Biochemist: A single tryptophan stands out in this site on the YlxP-like protein, among strands carrying glutamates, an arginine and a methionine. The binder is an antibody Fv.

The target sequence is: MSIGSLIIEAMIYNAQSLKQKRSVTKSVAARLKQRLNVSIAEINHQDVWQRTEWAIVSVSAEKKQAEKELQKAISILETYNDLEITNITWEWL

The starting Fv is: VH: QVQLVQSGAEVKKPGASVKVSCKAFGYIFLYHLMHWVRQAPGQGLEWVGWINPRRGRTNYAQKFQGRVTMTRDTSISTAYMELSRLRSDDTAVYYCARHISTNWDFDIWGQGTMVTVSS VL: DIQMTQSPSSVSASVGDRVTIACRASESISKALNWYQQRPGKAPQLLIYAASNLQSGVPSRFSGSGSGTDFTLTINSLQPEDFATYYCQQSNTISVTFGGGTKLEIK

Predicted complex (target, then binder):
């Protein structure tokens, strides 16, 4: 059993309010949950307009399956033009 | 060992261009933004911009829009900053700096590249 | 862009003194503020991140405080190696801004 975690810092381009930011972050969370078997939470910058930090977690019987799922999460995030991943950290349990 | 190694000093005439390189060692180049910061002699730090090596997206300080171009070569873990139409007040040390963590702090800096613009 | 105003621009002090350096942002940046030390001829070094957290290896005589628009760096019991220039830096937006710097000189 492997539990993989991504800590992802990102920017939200041109957000001028928390409402605009949350429109993006809610869309991202919904899409990741729809497409993948992952859990996602915003763990920092909740009150900052143009920045966010997520923890994204996947569990599998094997490390490479959890890793593959989390790589897909990164790929989905990169389809958003108004979102820019600025830091990636992997953790494993 | 994590480090950033920059290209050597440059002397240029007004109107010319300069391209400074910054090679990353000891970390995953694609996981961090690269920032460029300059410092004129006896002056403070001035942010020039950043490049994201993943997609090559850039963001420049408004003062440099239209004169600066940041690029990267992911195959050799190297970032570049080119500044065109140089003026004497572009004389400065140019640093690259690694973006670390959610706090946008710069934990690793290159050694700096002196660019001198004189007639 | 968010303007960062540092004060004072320079300060003279003696070894053992307590010094406070201020940084003000033109609009709220929450706790998105970092402090750097730069010794002559060297690249800046990170001291404090997110307003109040000491970077690893930084002596406990350094501390940071503030939120919103007003921030301070405090150095307790100055040591000879602390005579340098200090910069604040905001990171609340996609653009980065530095304060003008505070030069700390030996009296």
């Amino acid at each position: 059993m492997s539990i993989g975690s991504l800590i992802i810092e990102a920017m939200i381009y041109n957000a001028q309010s928390l409402k605009q930011k949350r429109s993006v972050t809610k869309s991202v969370a919904a899409r990741l949950k729809q497409r993948l078997n992952v859990s996602i939470a915003e763990i920092n910058h909740q009150d900052v307009w143009q920045r966010t930090e997520w923890a994204i977690v996947s569990v599998s019987a094997e490390k490479k399956q959890a890793e593959k799922e989390l790589q897909k999460a990164i790929s989905i995030l990169e389809t958003y033009n108004d979102l820019e991943i600025t830091n990636i950290t992997w953790e494993w349990l | 060992q994590v480090q950033l190694v920059q290209s050597g000093a440059e002397v240029k005439k007004p109107g010319a261009s300069v391209k400074v390189s910054c090679k990353a060692f000891g970390y995953i180049f694609l996981y961090h933004l690269m920032h460029w910061v300059r410092q004129a002699p006896g002056q403070g730090l001035e942010w020039v911009g950043w490049i994201n090596p993943r997609r090559g997206r850039t963001n420049y300080a408004q003062k440099f829009q239209g004169r600066v171009t940041m690029t990267r070569d992911t195959s050799i873990s190297t970032a570049y900053m080119e500044l065109s139409r140089l003026r004497s007040d572009d004389t400065a040390v140019y640093y690259c700096a690694r973006h670390i963590s959610t706090n946008w702090d710069f934990d690793i800096w290159g050694q700096g590249t002196m660019v001198t613009v004189s007639s | 862009d968010i303007q960062m105003t540092q004060s004072p621009s320079s300060v003279s002090a003696s070894v053992g003194d307590r010094v406070t350096i201020a940084c003000r942002a033109s609009e709220s940046i929450s706790k998105a503020l970092n402090w750097y030390q730069q010794r002559p001829g060297k690249a800046p070094q990170l001291l404090i991140y997110a307003a109040s957290n000491l970077q690893s290896g930084v002596p406990s005589r350094f501390s940071g405080s503030g939120s919103g628009t007003d921030f301070t760096l405090t150095i307790n019991s100055l040591q000879p190696e602390d005579f340098a220039t200090y910069y604040c830096q905001q990171s609340n937006t996609i653009s980065v801004t530095f304060g003008g710097g505070t030069k700390l000189e030996i009296k």

How should I read the comparisons?

Structural biologist: All structures and shifts in binding here come from computation, not from experiment. H: and L: mark the antibody's heavy and light chains, target residues have no prefix, and numbering runs sequentially along each chain. Each design is compared with the parent sequence, the best one up to that point.

Biochemist: What does H:Y31I + H:H99Q do?

Structural biologist: It ranks far worse, so the parent sequence stays. H:Tyr31, in CDR-H1, pairs its backbone with Ile88, lies against Ile88 and Trp90, and hydrogen bonds to Trp90. H:His99, in CDR-H3, hydrogen bonds to Glu9. The variant cannot be placed reliably on the target. Losing the aromatic ring may matter, but either change could be responsible.

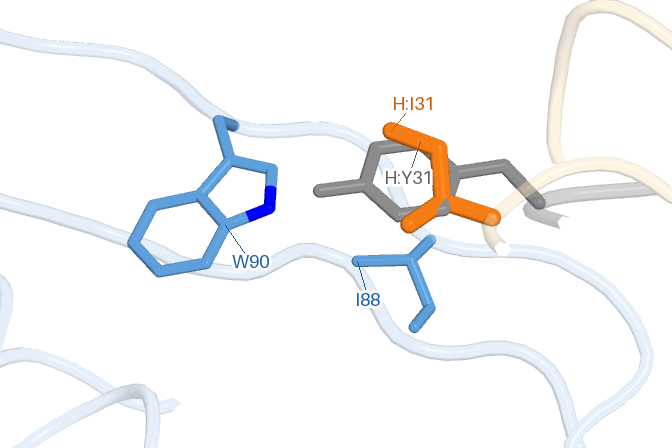
H:Y31I beside Ile88 and Trp90, with the old side chain gray, the new one orange and target residues blue. Here and below, any dashes link polar atoms that lie close in one sampled model; the text goes by what most predictions agree on, which may be fewer bonds.

Biochemist: And H:T102G + L:T93P?

Structural biologist: This pair is expected to enhance affinity and becomes the parent sequence. H:Thr102 rests against His45 and Glu53, with backbone hydrogen bonds to His45 and Arg51. Glycine keeps only the Arg51 bond. Nearby, the H:Ile100 backbone gains a bond to Asn87, while H:His99 loses its bond to Glu9. In CDR-L3, proline trades a faint contact with Gln50 for one with Arg51. Glycine's flexibility may let CDR-H3 settle differently, though proline's stiffness could also contribute.

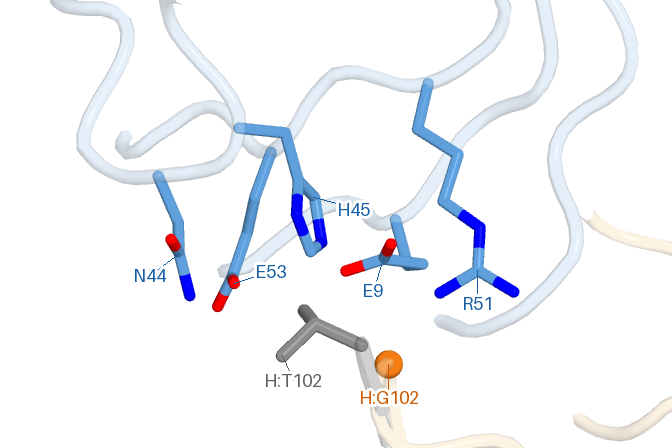
H:T102G with Glu9, His45, Arg51 and Glu53.

Biochemist: How about H:R55N + H:R57W, in CDR-H2?

Structural biologist: That is predicted to destabilize the complex greatly. Both arginines form salt bridges with Glu84. H:Arg55 also hydrogen bonds to the Leu83 backbone, while H:Arg57 bonds to the Asn81 backbone and leans on Tyr13. No trustworthy arrangement emerges for the variant, plausibly because neither replacement offers a positive charge to this acidic patch.

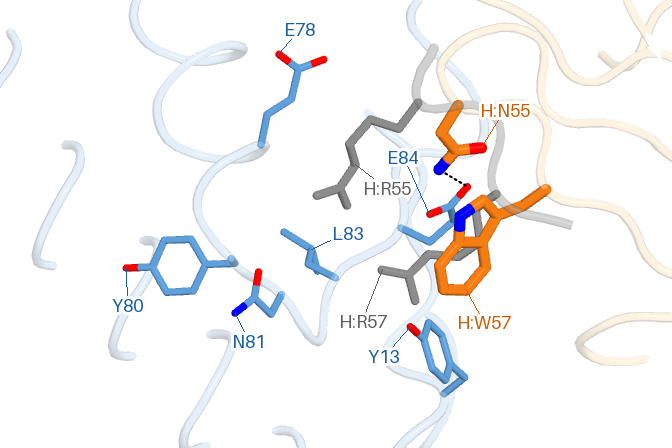
H:R55N + H:R57W with Tyr13, Glu78, Asn81, Leu83 and Glu84.

Biochemist: What happens with H:R55K + L:I94T?

Structural biologist: It ranks about the same and is not carried forward. Lysine gives up arginine's links to Leu83 and Glu84, instead lying along Glu78 and bonding to its backbone. L:Thr94 sits against Met11, which isoleucine only grazes, and H:Arg54 loses contact with Ile88. The gains and losses may cancel.

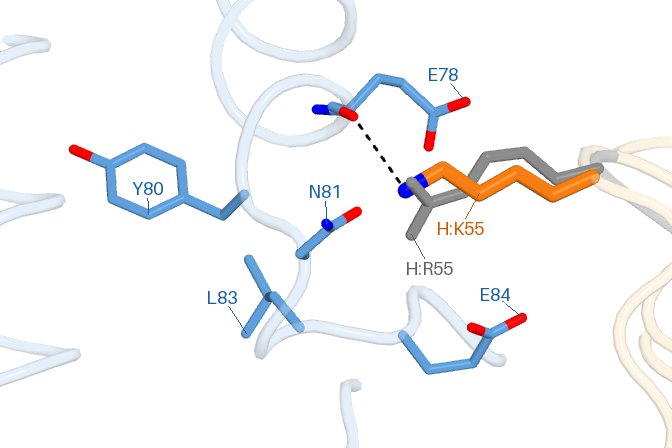
H:R55K with Glu78, Leu83 and Glu84.

Biochemist: And H:Y31F + L:I94N?

Structural biologist: The combination is computed to be favorable, and both changes are kept. Phenylalanine preserves the backbone pairing with Ile88 and the packing against Ile88 and Trp90, although tyrosine's hydrogen bond to Trp90 and a backbone bond to Asn87 go. That suggests the ring matters more than the hydroxyl. L:Asn94 only brushes Met11 and Tyr13, while H:Arg54 gains contact with Glu78 and H:His99 with Thr86. The contacts do not reveal which change supplies the benefit.

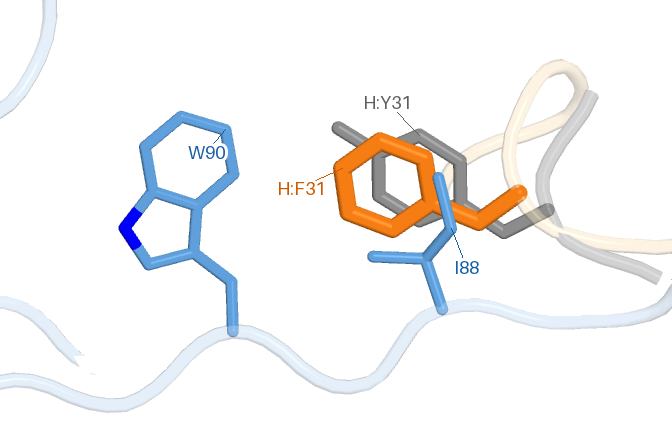
H:Y31F with Ile88 and Trp90.

Biochemist: How does H:L33Q + H:R55K fare?

Structural biologist: It is expected to reduce affinity sharply. Glutamine keeps leucine's backbone pairing and packing with Thr86, but lysine loses the Leu83 bond and the Glu84 salt bridge, and now merely skims Glu78. Since lysine is tolerated in an earlier design, the cost may come from a polar group at position H:33, or from lysine finding no substitute partner here.

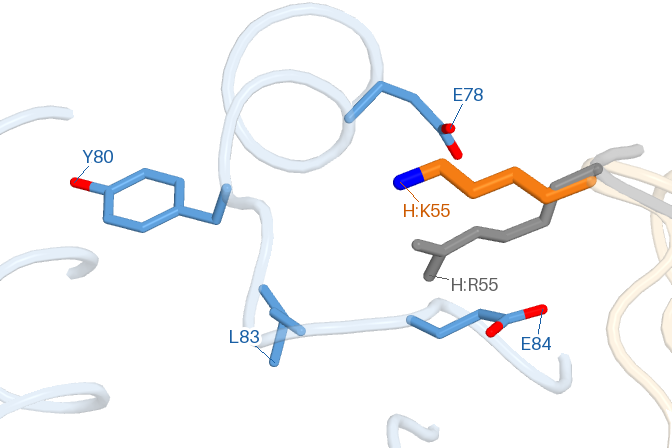
H:R55K near Glu78, Tyr80, Leu83 and Glu84, with the old binder laid onto the new pose.

Biochemist: What about H:L33Y alone?

Structural biologist: It ranks far worse. H:Leu33 fits against Thr86 where the two backbones meet, and with tyrosine the model finds no dependable binding position. The ring is probably too bulky for such a close approach to the strand.

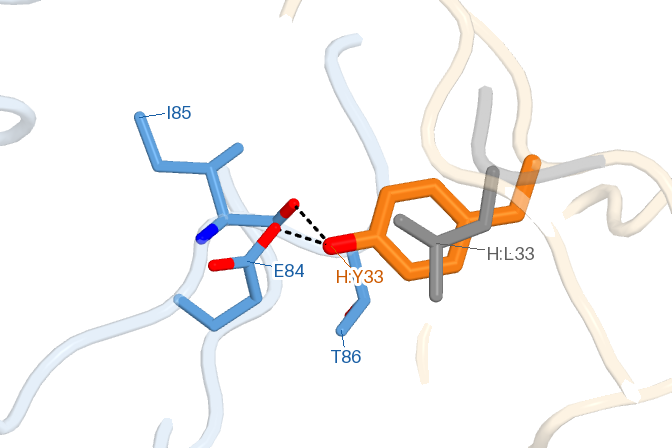
H:L33Y with Glu84, Ile85 and Thr86.

Biochemist: In CDR-L3, what comes of L:N92F + L:P93G?

Structural biologist: Predicted affinity is essentially unchanged, and the parent sequence stays. Phenylalanine, like asparagine, hardly reaches Arg51, so its ring seems to have little to cover. Glycine replaces proline's glancing contacts with Met11, Gln50 and Arg51 by a backbone hydrogen bond to Arg51, with no net benefit for the pair.

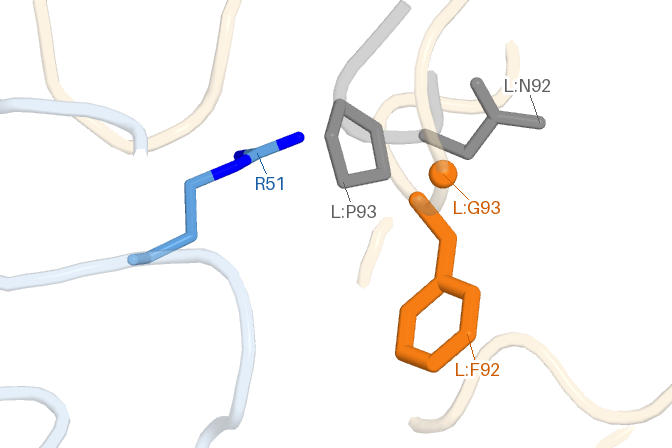
L:N92F + L:P93G near Arg51, with the old binder laid onto the new pose.

Biochemist: And L:S91V + L:P93V?

Structural biologist: That design is computed to be unfavorable. L:Ser91 hydrogen bonds to Arg51 through both backbone and side chain, whereas valine there makes no lasting contact. L:Val93 does settle against Met11 and Gln50, but H:Arg54 loses its packing on Glu78. The added nonpolar contact apparently cannot make up for releasing Arg51.

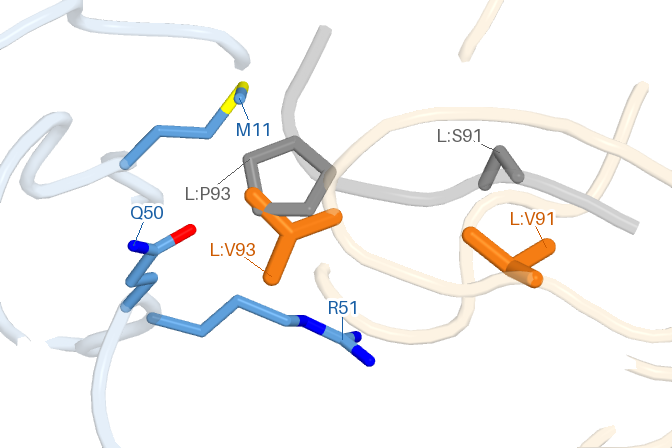
L:S91V + L:P93V with Met11, Gln50 and Arg51.

Biochemist: What follows from H:F31V + L:S91E?

Structural biologist: A large destabilization is predicted, and the variant's placement is too uncertain to describe. Valine lacks the ring that covers Ile88 and Trp90, and glutamate replaces the small serine that holds Arg51. An opposite charge need not help if the side chain does not fit. Both designs with a branched aliphatic residue at H:31 do badly, though each carries a second change.

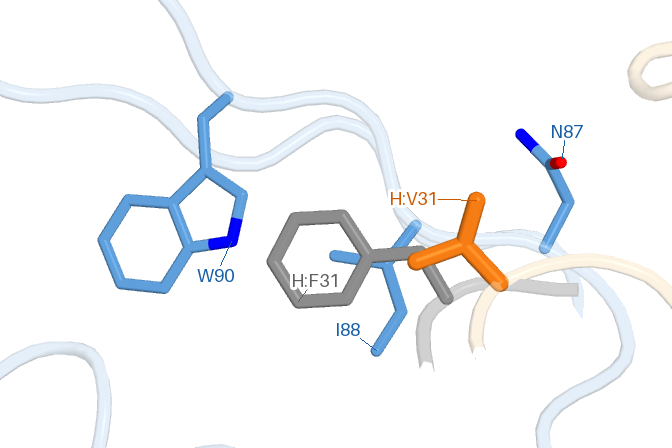
H:F31V with Asn87, Ile88 and Trp90.

Biochemist: How about H:H99T + L:P93S?

Structural biologist: It ranks far worse. Threonine loses histidine's packing against Thr86, and serine retains only a slight touch on Arg51. Farther off, H:Arg55 loses its bonds to Leu83 and Glu84, and H:Arg54 its packing on Glu78. The pair may therefore shift how the whole antibody sits.

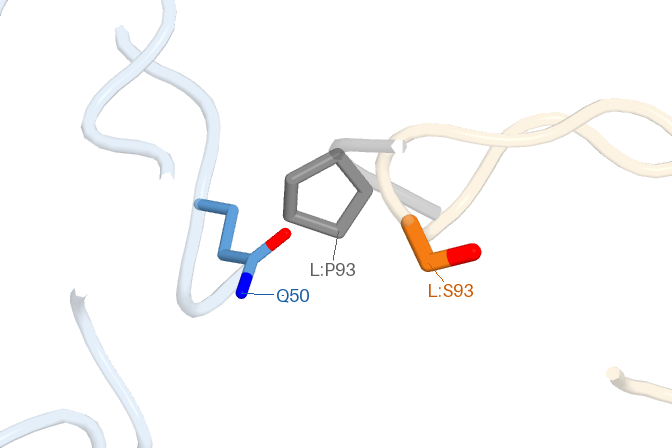
L:P93S near Gln50, with the old binder laid onto the new pose.

Biochemist: What does H:W104Q do in CDR-H3?

Structural biologist: It is expected to reduce affinity. Tryptophan lies against Met11 and Arg51, while glutamine holds no steady contact. The bonds from H:Gly102 to Arg51 and H:Arg55 to Leu83 also disappear. New hydrogen bonds elsewhere, to Asn87 and Glu9, seem not to replace the broad ring.

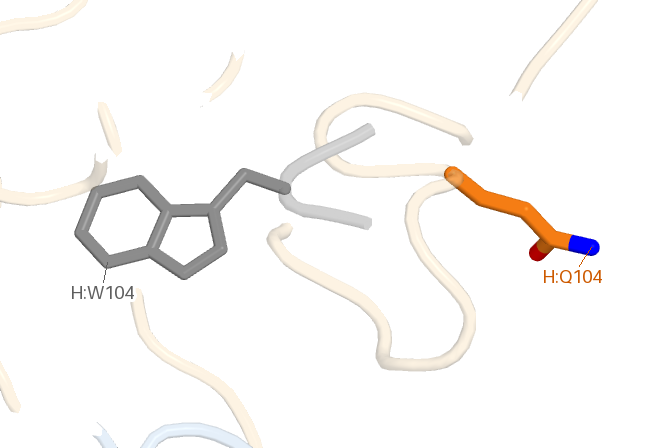
H:W104Q with the old binder laid onto the new pose and no target residue close enough to draw.

Biochemist: And H:W104F?

Structural biologist: This also ranks worse. Phenylalanine only grazes Met11 and Thr86 and no longer rests on Arg51. Taken with the glutamine result, this suggests that the position needs tryptophan's size as well as its aromatic surface.

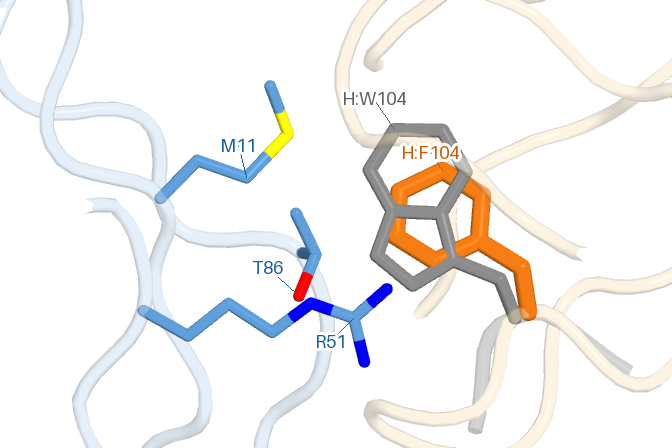
H:W104F with Met11, Arg51 and Thr86.

Biochemist: What about H:R55M + H:R57N?

Structural biologist: It is computed to be strongly unfavorable. Methionine lies against Glu78 and asparagine hydrogen bonds to Glu84, but both salt bridges are gone, along with the bonds to the Leu83 and Asn81 backbones and the Tyr13 contact. Neutral residues again appear to be poor substitutes for the arginine pair.

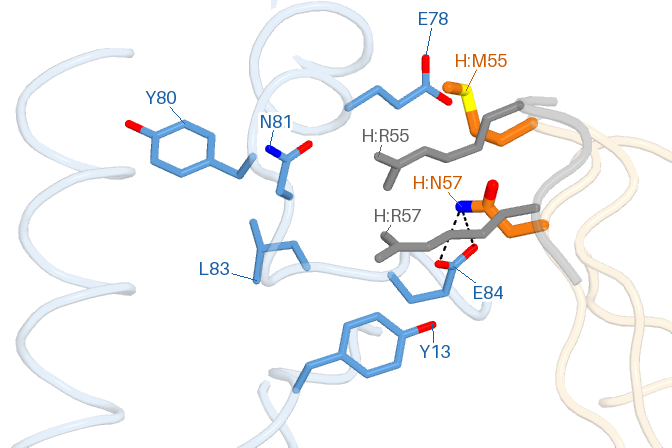
H:R55M + H:R57N with Tyr13, Glu78, Asn81, Leu83 and Glu84.

Biochemist: And L:A32Y, in CDR-L1?

Structural biologist: It is predicted to stabilize the complex and is kept. Alanine has no steady contact with the target. Tyrosine reaches His45, Val48 and Arg51, packing against them and hydrogen bonding to His45. As the only change, it earns the credit, probably by covering surface that a methyl group cannot reach.

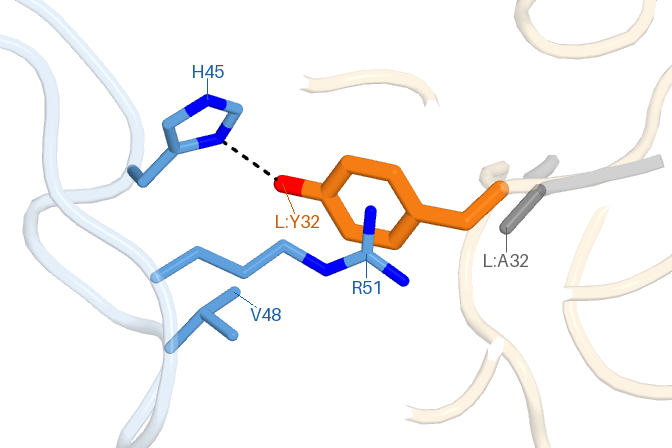
L:A32Y with His45, Val48 and Arg51.

Biochemist: Which design is best overall?

Structural biologist: The one carrying H:Y31F + H:T102G + L:A32Y + L:T93P + L:I94N. It ranks far better than the start, and its interface is modelled with confidence.

Its sequence is: VH: QVQLVQSGAEVKKPGASVKVSCKAFGYIFLFHLMHWVRQAPGQGLEWVGWINPRRGRTNYAQKFQGRVTMTRDTSISTAYMELSRLRSDDTAVYYCARHISGNWDFDIWGQGTMVTVSS VL: DIQMTQSPSSVSASVGDRVTIACRASESISKYLNWYQQRPGKAPQLLIYAASNLQSGVPSRFSGSGSGTDFTLTINSLQPEDFATYYCQQSNPNSVTFGGGTKLEIK

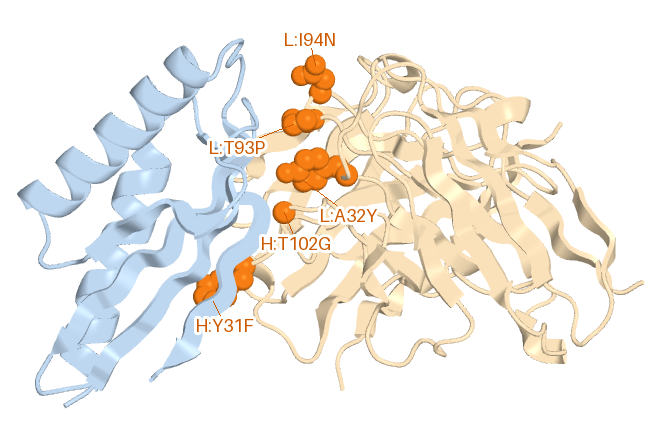
The whole final complex, with the target pale blue, the binder pale orange and side chains that differ from the start as orange spheres.

Biochemist: So what does this target want from a binder?

Structural biologist: The predictions favor backbone pairing with Thr86 and Ile88, supported by an aromatic ring at H:31 against Trp90 and by leucine at H:33 and histidine at H:99 against Thr86. They favor arginines at H:55 and H:57 around Glu84, and tryptophan at H:104 over Met11. Around Arg51, they favor serine at L:91 and a tyrosine at L:32 that also reaches His45. Glycine at H:102 and proline at L:93 are supported as a pair, while the lightly engaged L:92 and L:94 appear more tolerant.

The predictions argue against neutralizing both arginines, putting tyrosine at H:33 or shrinking H:104. Less certainly, because those changes come in pairs, they also disfavor removing the ring at H:31 or replacing L:Ser91 or H:His99.